Researcher: The target is UPF0235 protein SPV1_00607, from Zetaproteobacteria.

Target sequence: MSIDDALIEGKDGLYVNIHAQPGARKPALRGMHGDALKIAVAEAAQDGKANEAIVRFIADALNLSRADVDVASGHTSRRKRLFLHGDGSELRARLLLWMDG

Starting minibinder: SAEERKRAVEEILRLLLREFLRQVKKKEKKFRKALRKFLKAVEKGKSYAELIKLVKKARKAGAKSDNKWVKENLKLIHKLLKKEKARYDAALQ

This is the structural model for those sequences.
Amino acid sequence: MSIDDALIEGKDGLYVNIHAQPGARKPALRGMHGDALKIAVAEAAQDGKANEAIVRFIADALNLSRADVDVASGHTSRRKRLFLHGDGSELRARLLLWMDG
Amino acid sequence: SAEERKRAVEEILRLLLREFLRQVKKKEKKFRKALRKFLKAVEKGKSYAELIKLVKKARKAGAKSDNKWVKENLKLIHKLLKKEKARYDAALQ
């Protein structure tokens, strides 16, 4: 599965499908899970702390502020969707490099 | 095709290098100069071998930069270029 399968263009930003994998010691990018980025976290997927950890991890990895990363859906689900504010093509380039690196 | 893939890589690099130049402070003149040279080579369609030389020079010029994100991403770009060169060379045989 290509990373593009996890990305949906939005107005003034980019949606990113996430599969939250609980039980990790620290946040990590674990490749793809279907059409979603697999993100390992310590917290359970239904926990608000898991959402905060994922948002922080993605923002740091892409050099975005926390305010630029929203949880668009899936607040209590392993399958979540984030919205990244910014230029979609540029955000896609950051994600491609991060995933392929 | 190998050429289409190279153009896709060039598009990614162009977008990222322009963002790096926006984020690296103006006072880091040597780092910015190396990044501009790298960007120009991408825009001119230079070979993977030349791009690898230029990312190495940019990494050296930015070794003491305050911008950790740019430094880390130049390391990732270096790895990407090595992998893409190998793929490109294999496709030509």

Modeller: Every structure and binding effect discussed here is computed, not measured.

Researcher: The first round swaps binder leucine 76 to methionine, leucine 80 to histidine and lysine 83 to tyrosine. Leu76 rests on target Leu97 and Gly101, Leu80 grazes Leu97 and Asp100, and Lys83 bonds to Asp100's backbone and carboxylate. Is the binder worse?

Modeller: Yes, it is predicted to bind worse, with no reliable pose. Losing the salt bridge may contribute, but the swaps are confounded.

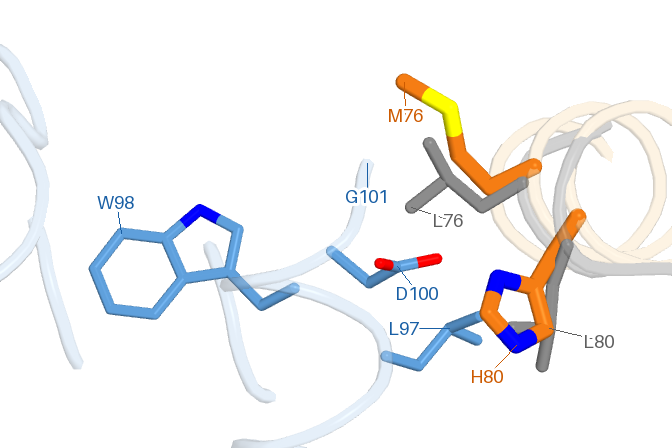
Leucine 76 to methionine and leucine 80 to histidine, old side chains gray and new orange, with target Leu97, Asp100 and Gly101 blue. In every panel, a dashed line is a polar contact in that particular model; the text goes by what most predictions agree on, which may be fewer bonds.

Researcher: How do leucine 16 to alanine, tryptophan 69 to tyrosine and lysine 83 to arginine affect recognition? Besides Lys83's bridge, Leu16 covers target Ala93, Arg94 and Leu97, while Trp69 contacts target Leu62, Asn63, Arg94 and Ala61's backbone.

Modeller: Predicted recognition suffers, and placement becomes uncertain. Smaller side chains at 16 and 69 may leave gaps.

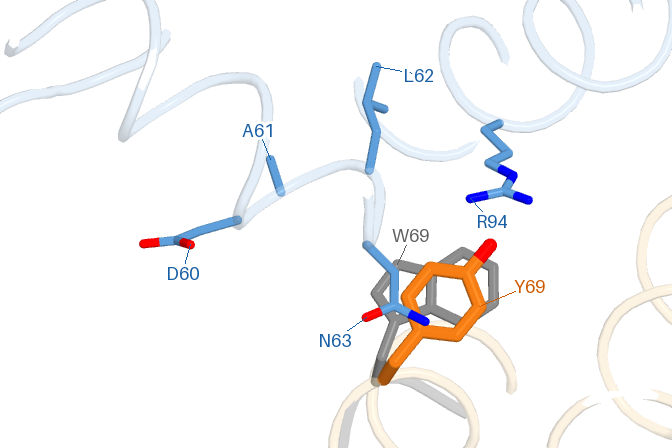
Tryptophan 69 to tyrosine, overlaid on the earlier pose near target Ala61, Leu62 and Arg94.

Researcher: Would asparagine 73 to isoleucine strengthen binding? Asn73 lies against target Leu97.

Modeller: No, modelled binding weakens, leaving no dependable pose. Isoleucine's branching near the backbone may fit poorly here.

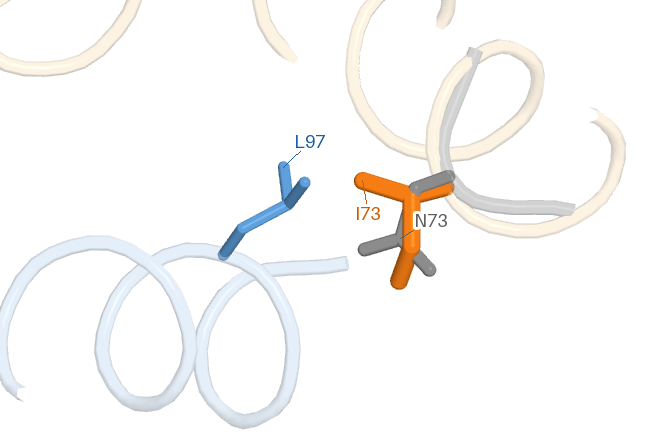
Asparagine 73 to isoleucine, overlaid on the earlier pose beside target Leu97.

Researcher: Is the binder worse with lysine 83 to tyrosine alone, replacing target Asp100's partner?

Modeller: Yes, it is predicted to be worse and cannot be placed confidently. The likely cost is the salt bridge, which neutral tyrosine cannot form.

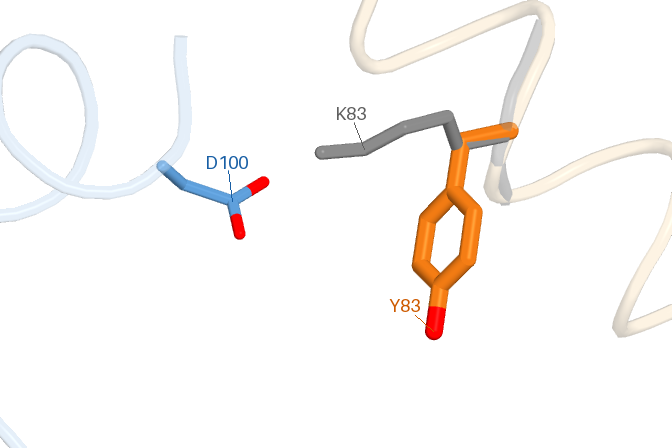
Lysine 83 to tyrosine, overlaid on the earlier pose beside target Asp100.

Researcher: Still from the starting sequence, how does asparagine 73 to tyrosine, against target Leu97, affect recognition?

Modeller: Predicted recognition improves greatly, making this the working design. Tyr73 lies across target Arg94 and Leu97 and hydrogen-bonds to Arg94's backbone, while binder Leu80 settles against Leu97. The ring probably adds buried surface, anchored by its hydroxyl.

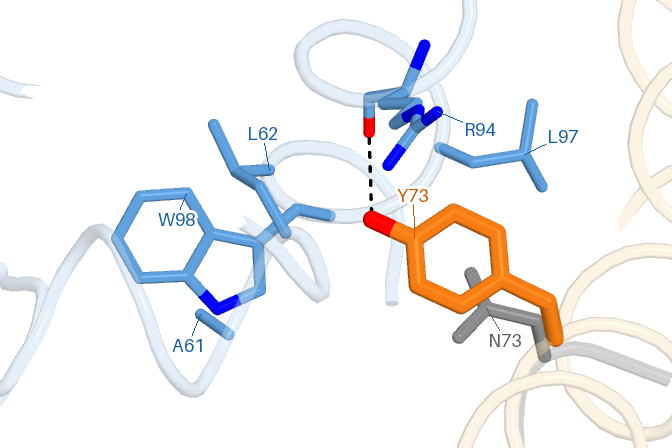
Asparagine 73 to tyrosine, with target Arg94, Leu97 and Trp98.

Researcher: Would glutamate 19 to tyrosine strengthen binding? Glu19 forms a salt bridge with target Arg94 but sits against the target's like-charged Glu90.

Modeller: No, computed binding stays about the same, so Glu19 remains. Tyr19 hydrogen-bonds to target Asn63 and Arg94, binder Arg22 pairs with Glu90, and Tyr73 reaches target Ala61's backbone. These gains may only offset the lost bridge.

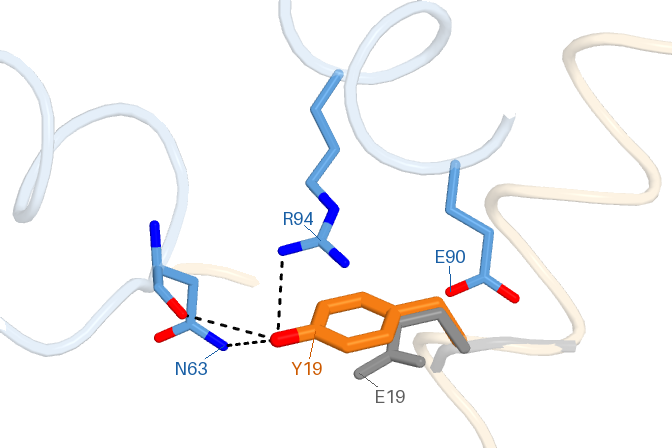
Glutamate 19 to tyrosine, with target Asn63, Glu90 and Arg94.

Researcher: Is the binder worse after arginine 5 to glutamine, tryptophan 69 to tyrosine and leucine 76 to arginine? Arg5 has no lasting contact, Trp69 bonds to target Ala61's backbone, and Leu76 meets target Leu97 and Gly101.

Modeller: Yes, far worse in the prediction, without a trustworthy pose. Both rounds containing Tyr69 lose ground, which casts suspicion on it, though neither isolates it.

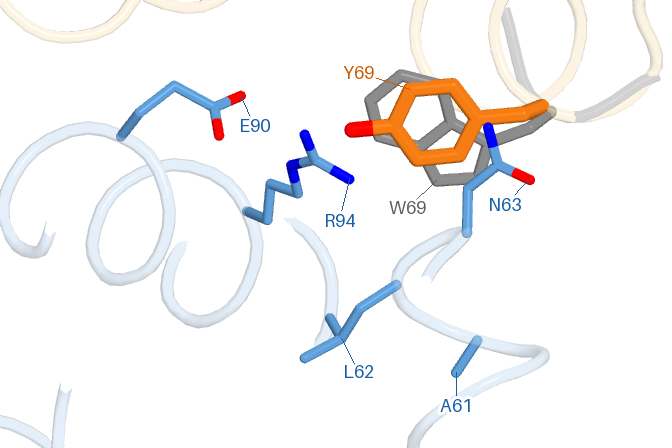
Tryptophan 69 to tyrosine, overlaid on the earlier pose near target Ala61, Asn63 and Arg94.

Researcher: What does lysine 83 to isoleucine do to recognition? In the working design, Lys83 only brushes target Asp100.

Modeller: Modelled recognition suffers badly, and no clear pose emerges. Charge attraction may matter, but so faint a contact doesn't explain so large a loss.

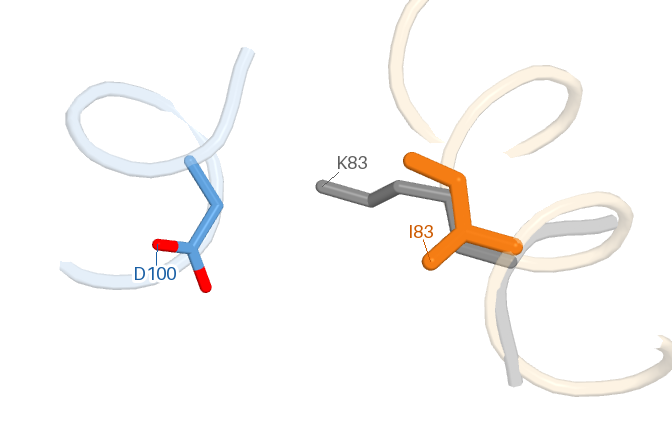
Lysine 83 to isoleucine, with target Asp100.

Researcher: Would tyrosine 73 to arginine strengthen binding? Tyr73 holds target Arg94 and Leu97.

Modeller: No, predicted binding weakens sharply, with placement unresolved. Arginine gives up the ring and may repel Arg94.

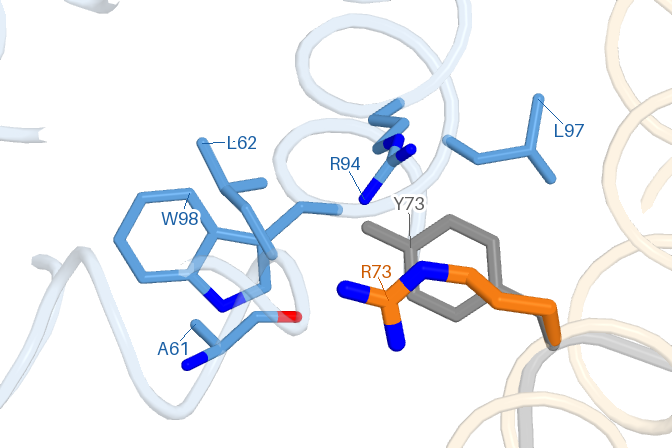
Tyrosine 73 to arginine, overlaid on the earlier pose near target Arg94 and Leu97.

Researcher: Is the binder worse after leucine 15 to aspartate? Leu15 leans on target Ser89, Glu90 and Ala93.

Modeller: Yes, it is expected to bind far worse and has no settled pose. Aspartate probably sacrifices nonpolar packing while putting negative charge beside Glu90.

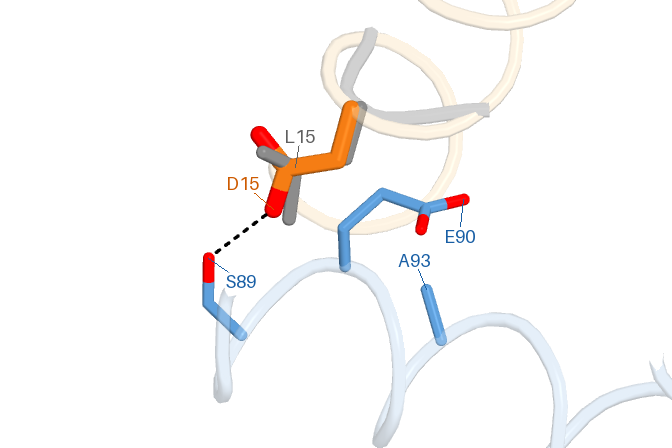
Leucine 15 to aspartate, with target Ser89, Glu90 and Ala93.

Researcher: How does leucine 76 to lysine affect recognition? Leu76 touches target Leu97 and Gly101.

Modeller: Predicted recognition improves, and Lys76 joins the working design. It keeps only the Leu97 contact, so packing doesn't explain the gain. Its charge may suit the target's acidic end, around Asp100.

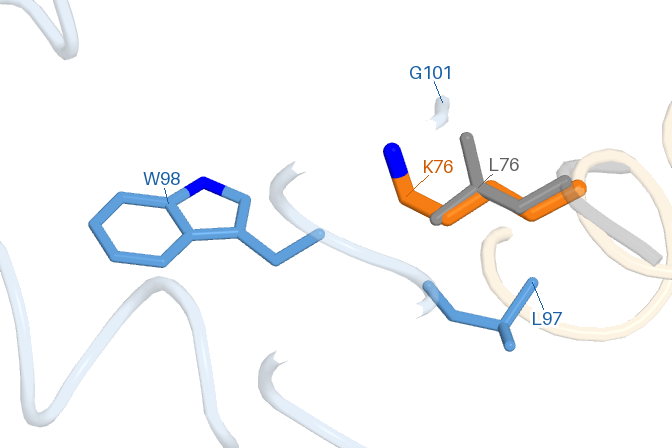
Leucine 76 to lysine, with target Leu97, Trp98 and Gly101.

Researcher: Would isoleucine 12 to tyrosine, leucine 16 to glutamate and glutamate 19 to tyrosine strengthen binding? Ile12 meets target Leu96, Leu16 covers target Ala93, Arg94 and Leu97, and Glu19 pairs with Arg94.

Modeller: No, computed binding weakens greatly, with no credible pose. Burying a charge at 16 is a plausible cause, although bulk at 12 could also hurt.

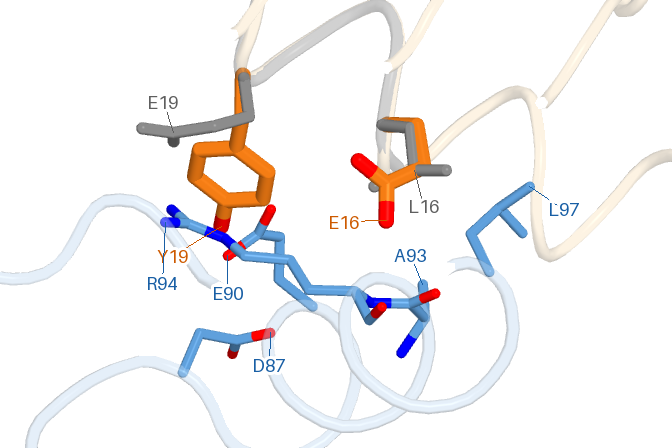
Leucine 16 to glutamate and glutamate 19 to tyrosine, overlaid on the earlier pose near target Ala93, Arg94 and Leu97.

Researcher: Is the binder worse after lysine 76 to arginine? Lys76 rests on target Leu97.

Modeller: No, it is predicted to bind about the same, so Lys76 stays. Arg76 adds hydrogen bonds to the backbone of target Leu97 and Trp98, but perhaps the charge both residues share matters more.

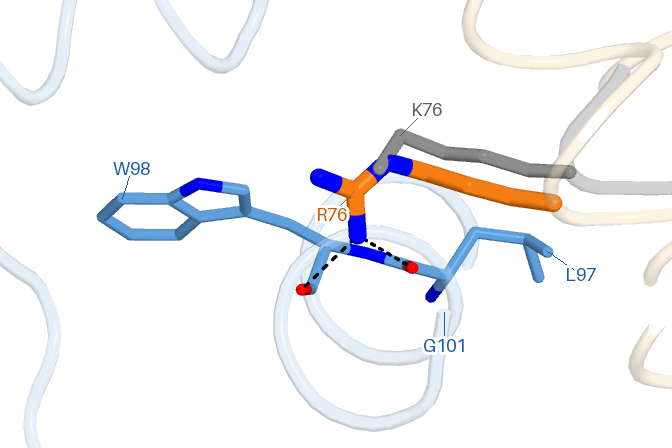
Lysine 76 to arginine, with target Leu97, Trp98 and Gly101.

Researcher: What does isoleucine 77 to phenylalanine do to recognition? Ile77 just skims target Leu97.

Modeller: Modelled recognition suffers. Phe77 presses against Leu97, but binder Glu19 loses its packing against target Arg94, suggesting that the ring shifts the interface.

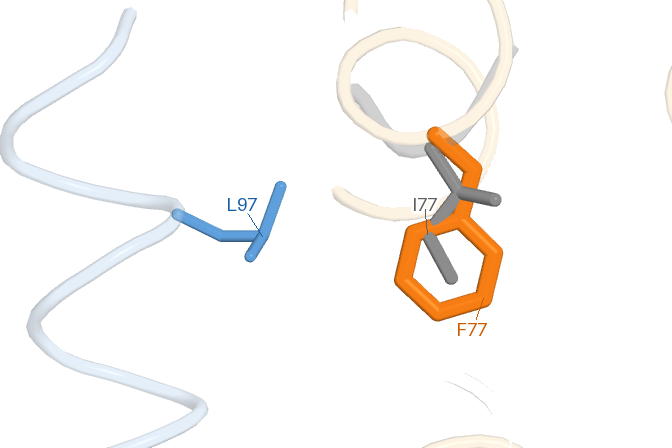
Isoleucine 77 to phenylalanine, with target Leu97.

Researcher: Would leucine 15 to asparagine, glutamine 23 to glutamate and tryptophan 69 to glutamine strengthen binding? Leu15 meets target Ser89, Glu90 and Ala93, Gln23 hydrogen-bonds to target Asn63, and Trp69 spans target Ala61 to Asn63 and Arg94.

Modeller: No, predicted binding falls steeply, and the pose is uncertain. Stripping out hydrophobic side chains probably hurts, though no single swap can be blamed.

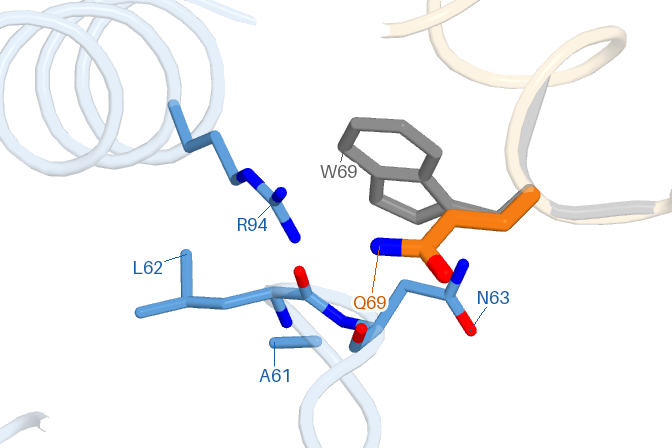
Tryptophan 69 to glutamine, overlaid on the earlier pose near target Leu62, Asn63 and Arg94.

Researcher: Is the binder worse after arginine 87 to glutamate? Arg87 makes no consistent target contact.

Modeller: No, expected binding is about the same. Glu87 also stays clear of the target, and it isn't kept.

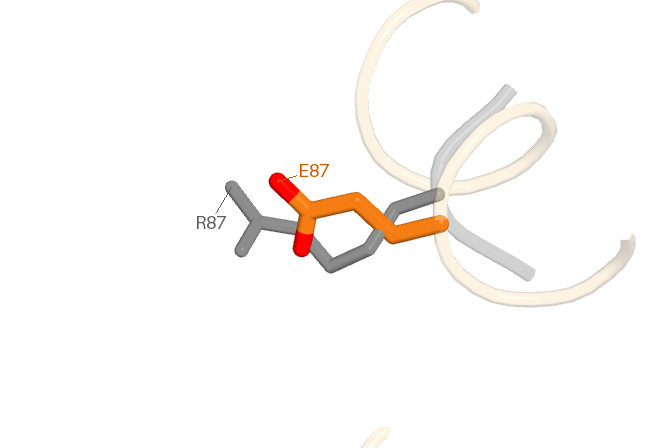
Arginine 87 to glutamate, with no target residue close enough to draw.

Researcher: How does glutamate 10 to leucine, also outside the interface, affect recognition?

Modeller: Predicted recognition looks essentially unchanged, presumably because leucine finds no partner either. Glu10 stays.

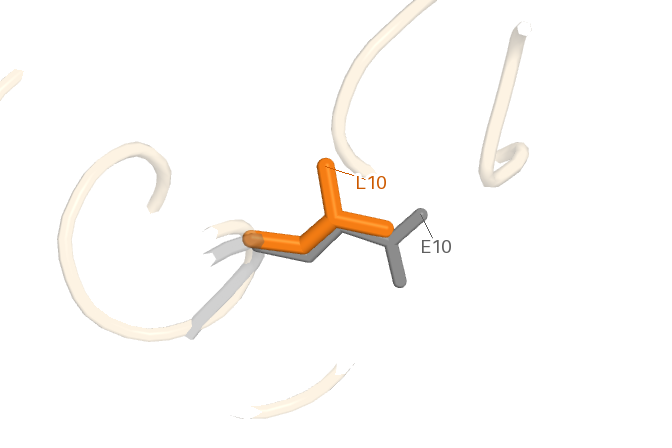
Glutamate 10 to leucine, with no target residue nearby.

Researcher: Would glutamate 19 to tyrosine, lysine 57 to arginine and lysine 83 to arginine strengthen binding? Glu19 pairs with target Arg94 beside Glu90, Lys57 has no stable contact, and Lys83 currently bridges to target Asp100.

Modeller: Yes, modelled binding strengthens, and all three enter the working design. Tyr19 hydrogen-bonds to target Asn63 and Arg94, Arg83 keeps the bridge, and Arg57 remains outside the interface. Binder Arg22 pairs with Glu90 as Leu15 leaves it, while Tyr73 and Lys76 bond to the target backbone at Ala61 and Gly101, respectively. Relieving repulsion may help, but Tyr19 alone made little difference earlier, so credit goes to the combination.

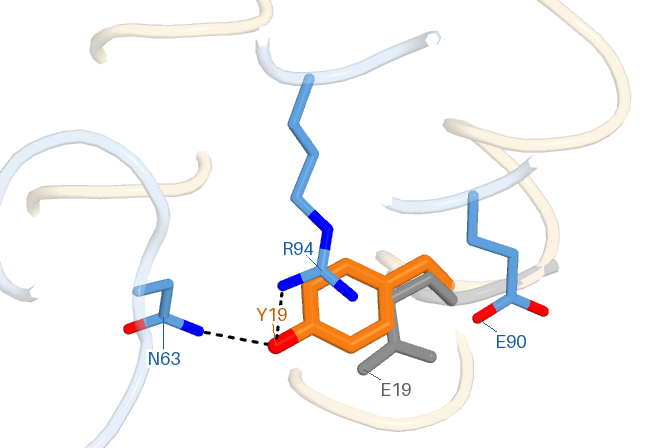
Glutamate 19 to tyrosine, with target Asn63, Glu90 and Arg94.

Researcher: Is the binder worse after leucine 15 to asparagine, tyrosine 19 to tryptophan and glutamine 23 to leucine? Leu15 touches target Ser89 and Ala93, Tyr19 bonds to target Asn63 and Arg94, and Gln23 also bonds to Asn63.

Modeller: Yes, it is predicted to bind far worse. Asn15 meets target Ser89 and Glu90, Trp19 touches Asn63 and Arg94 without hydrogen bonds, and Leu23 hardly reaches Asn63. Binder Trp69 slips from target Ala61, Leu62 and Arg94 toward Asp60. Together, the swaps may remove anchors that align the interface.

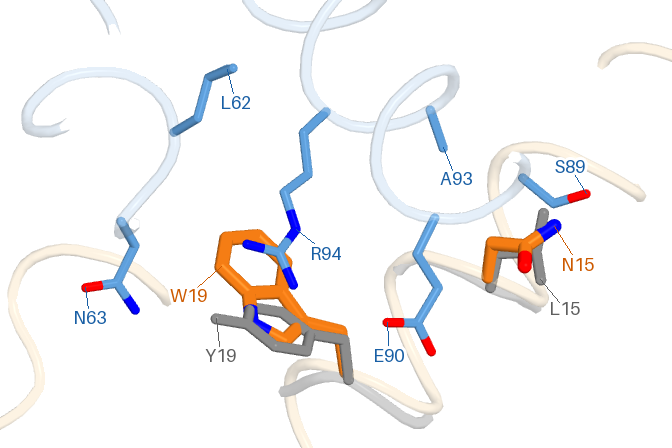
Tyrosine 19 to tryptophan and leucine 15 to asparagine, with target Asn63, Ser89, Glu90 and Arg94.

Researcher: Which design is best overall?

Modeller: The one carrying Tyr19, Arg57, Tyr73, Lys76 and Arg83. It has a confidently modelled interface and is predicted to bind far better than the start.

Its sequence: SAEERKRAVEEILRLLLRYFLRQVKKKEKKFRKALRKFLKAVEKGKSYAELIKLVKRARKAGAKSDNKWVKEYLKKIHKLLKREKARYDAALQ

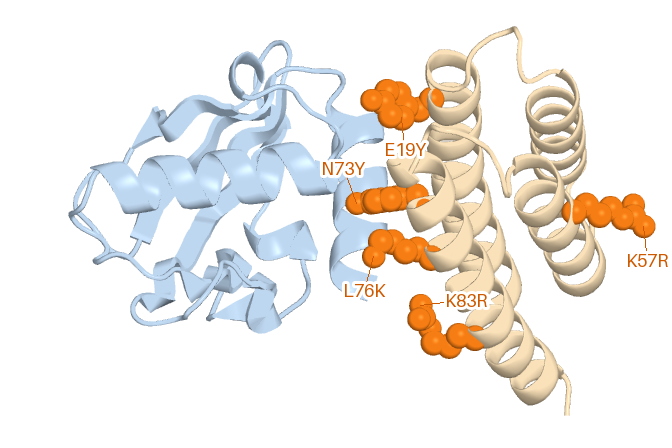
The final complex, target pale blue and binder pale orange, with changed side chains as orange spheres.

Researcher: What does this target want from a binder?

Modeller: The predictions favor nonpolar packing along the target helix bearing Ala93, Leu96 and Leu97, supplied by binder Ile12, Leu15, Leu16, Ile77 and Leu80. Around target Ala61, Asn63 and Arg94, they favor rings that also hydrogen-bond: most clearly binder Tyr73, alongside Trp69 and Tyr19, with polar Gln23 assisting. Positive side chains suit binder positions 22, 76 and 83, facing target Glu90, Gly101 and Asp100.

They argue against aspartate at 15, isoleucine or arginine at 73, phenylalanine at 77 and uncharged replacements at 83. Combined swaps also suggest, less firmly, avoiding a small or acidic residue at 16 and smaller substitutes for Trp69.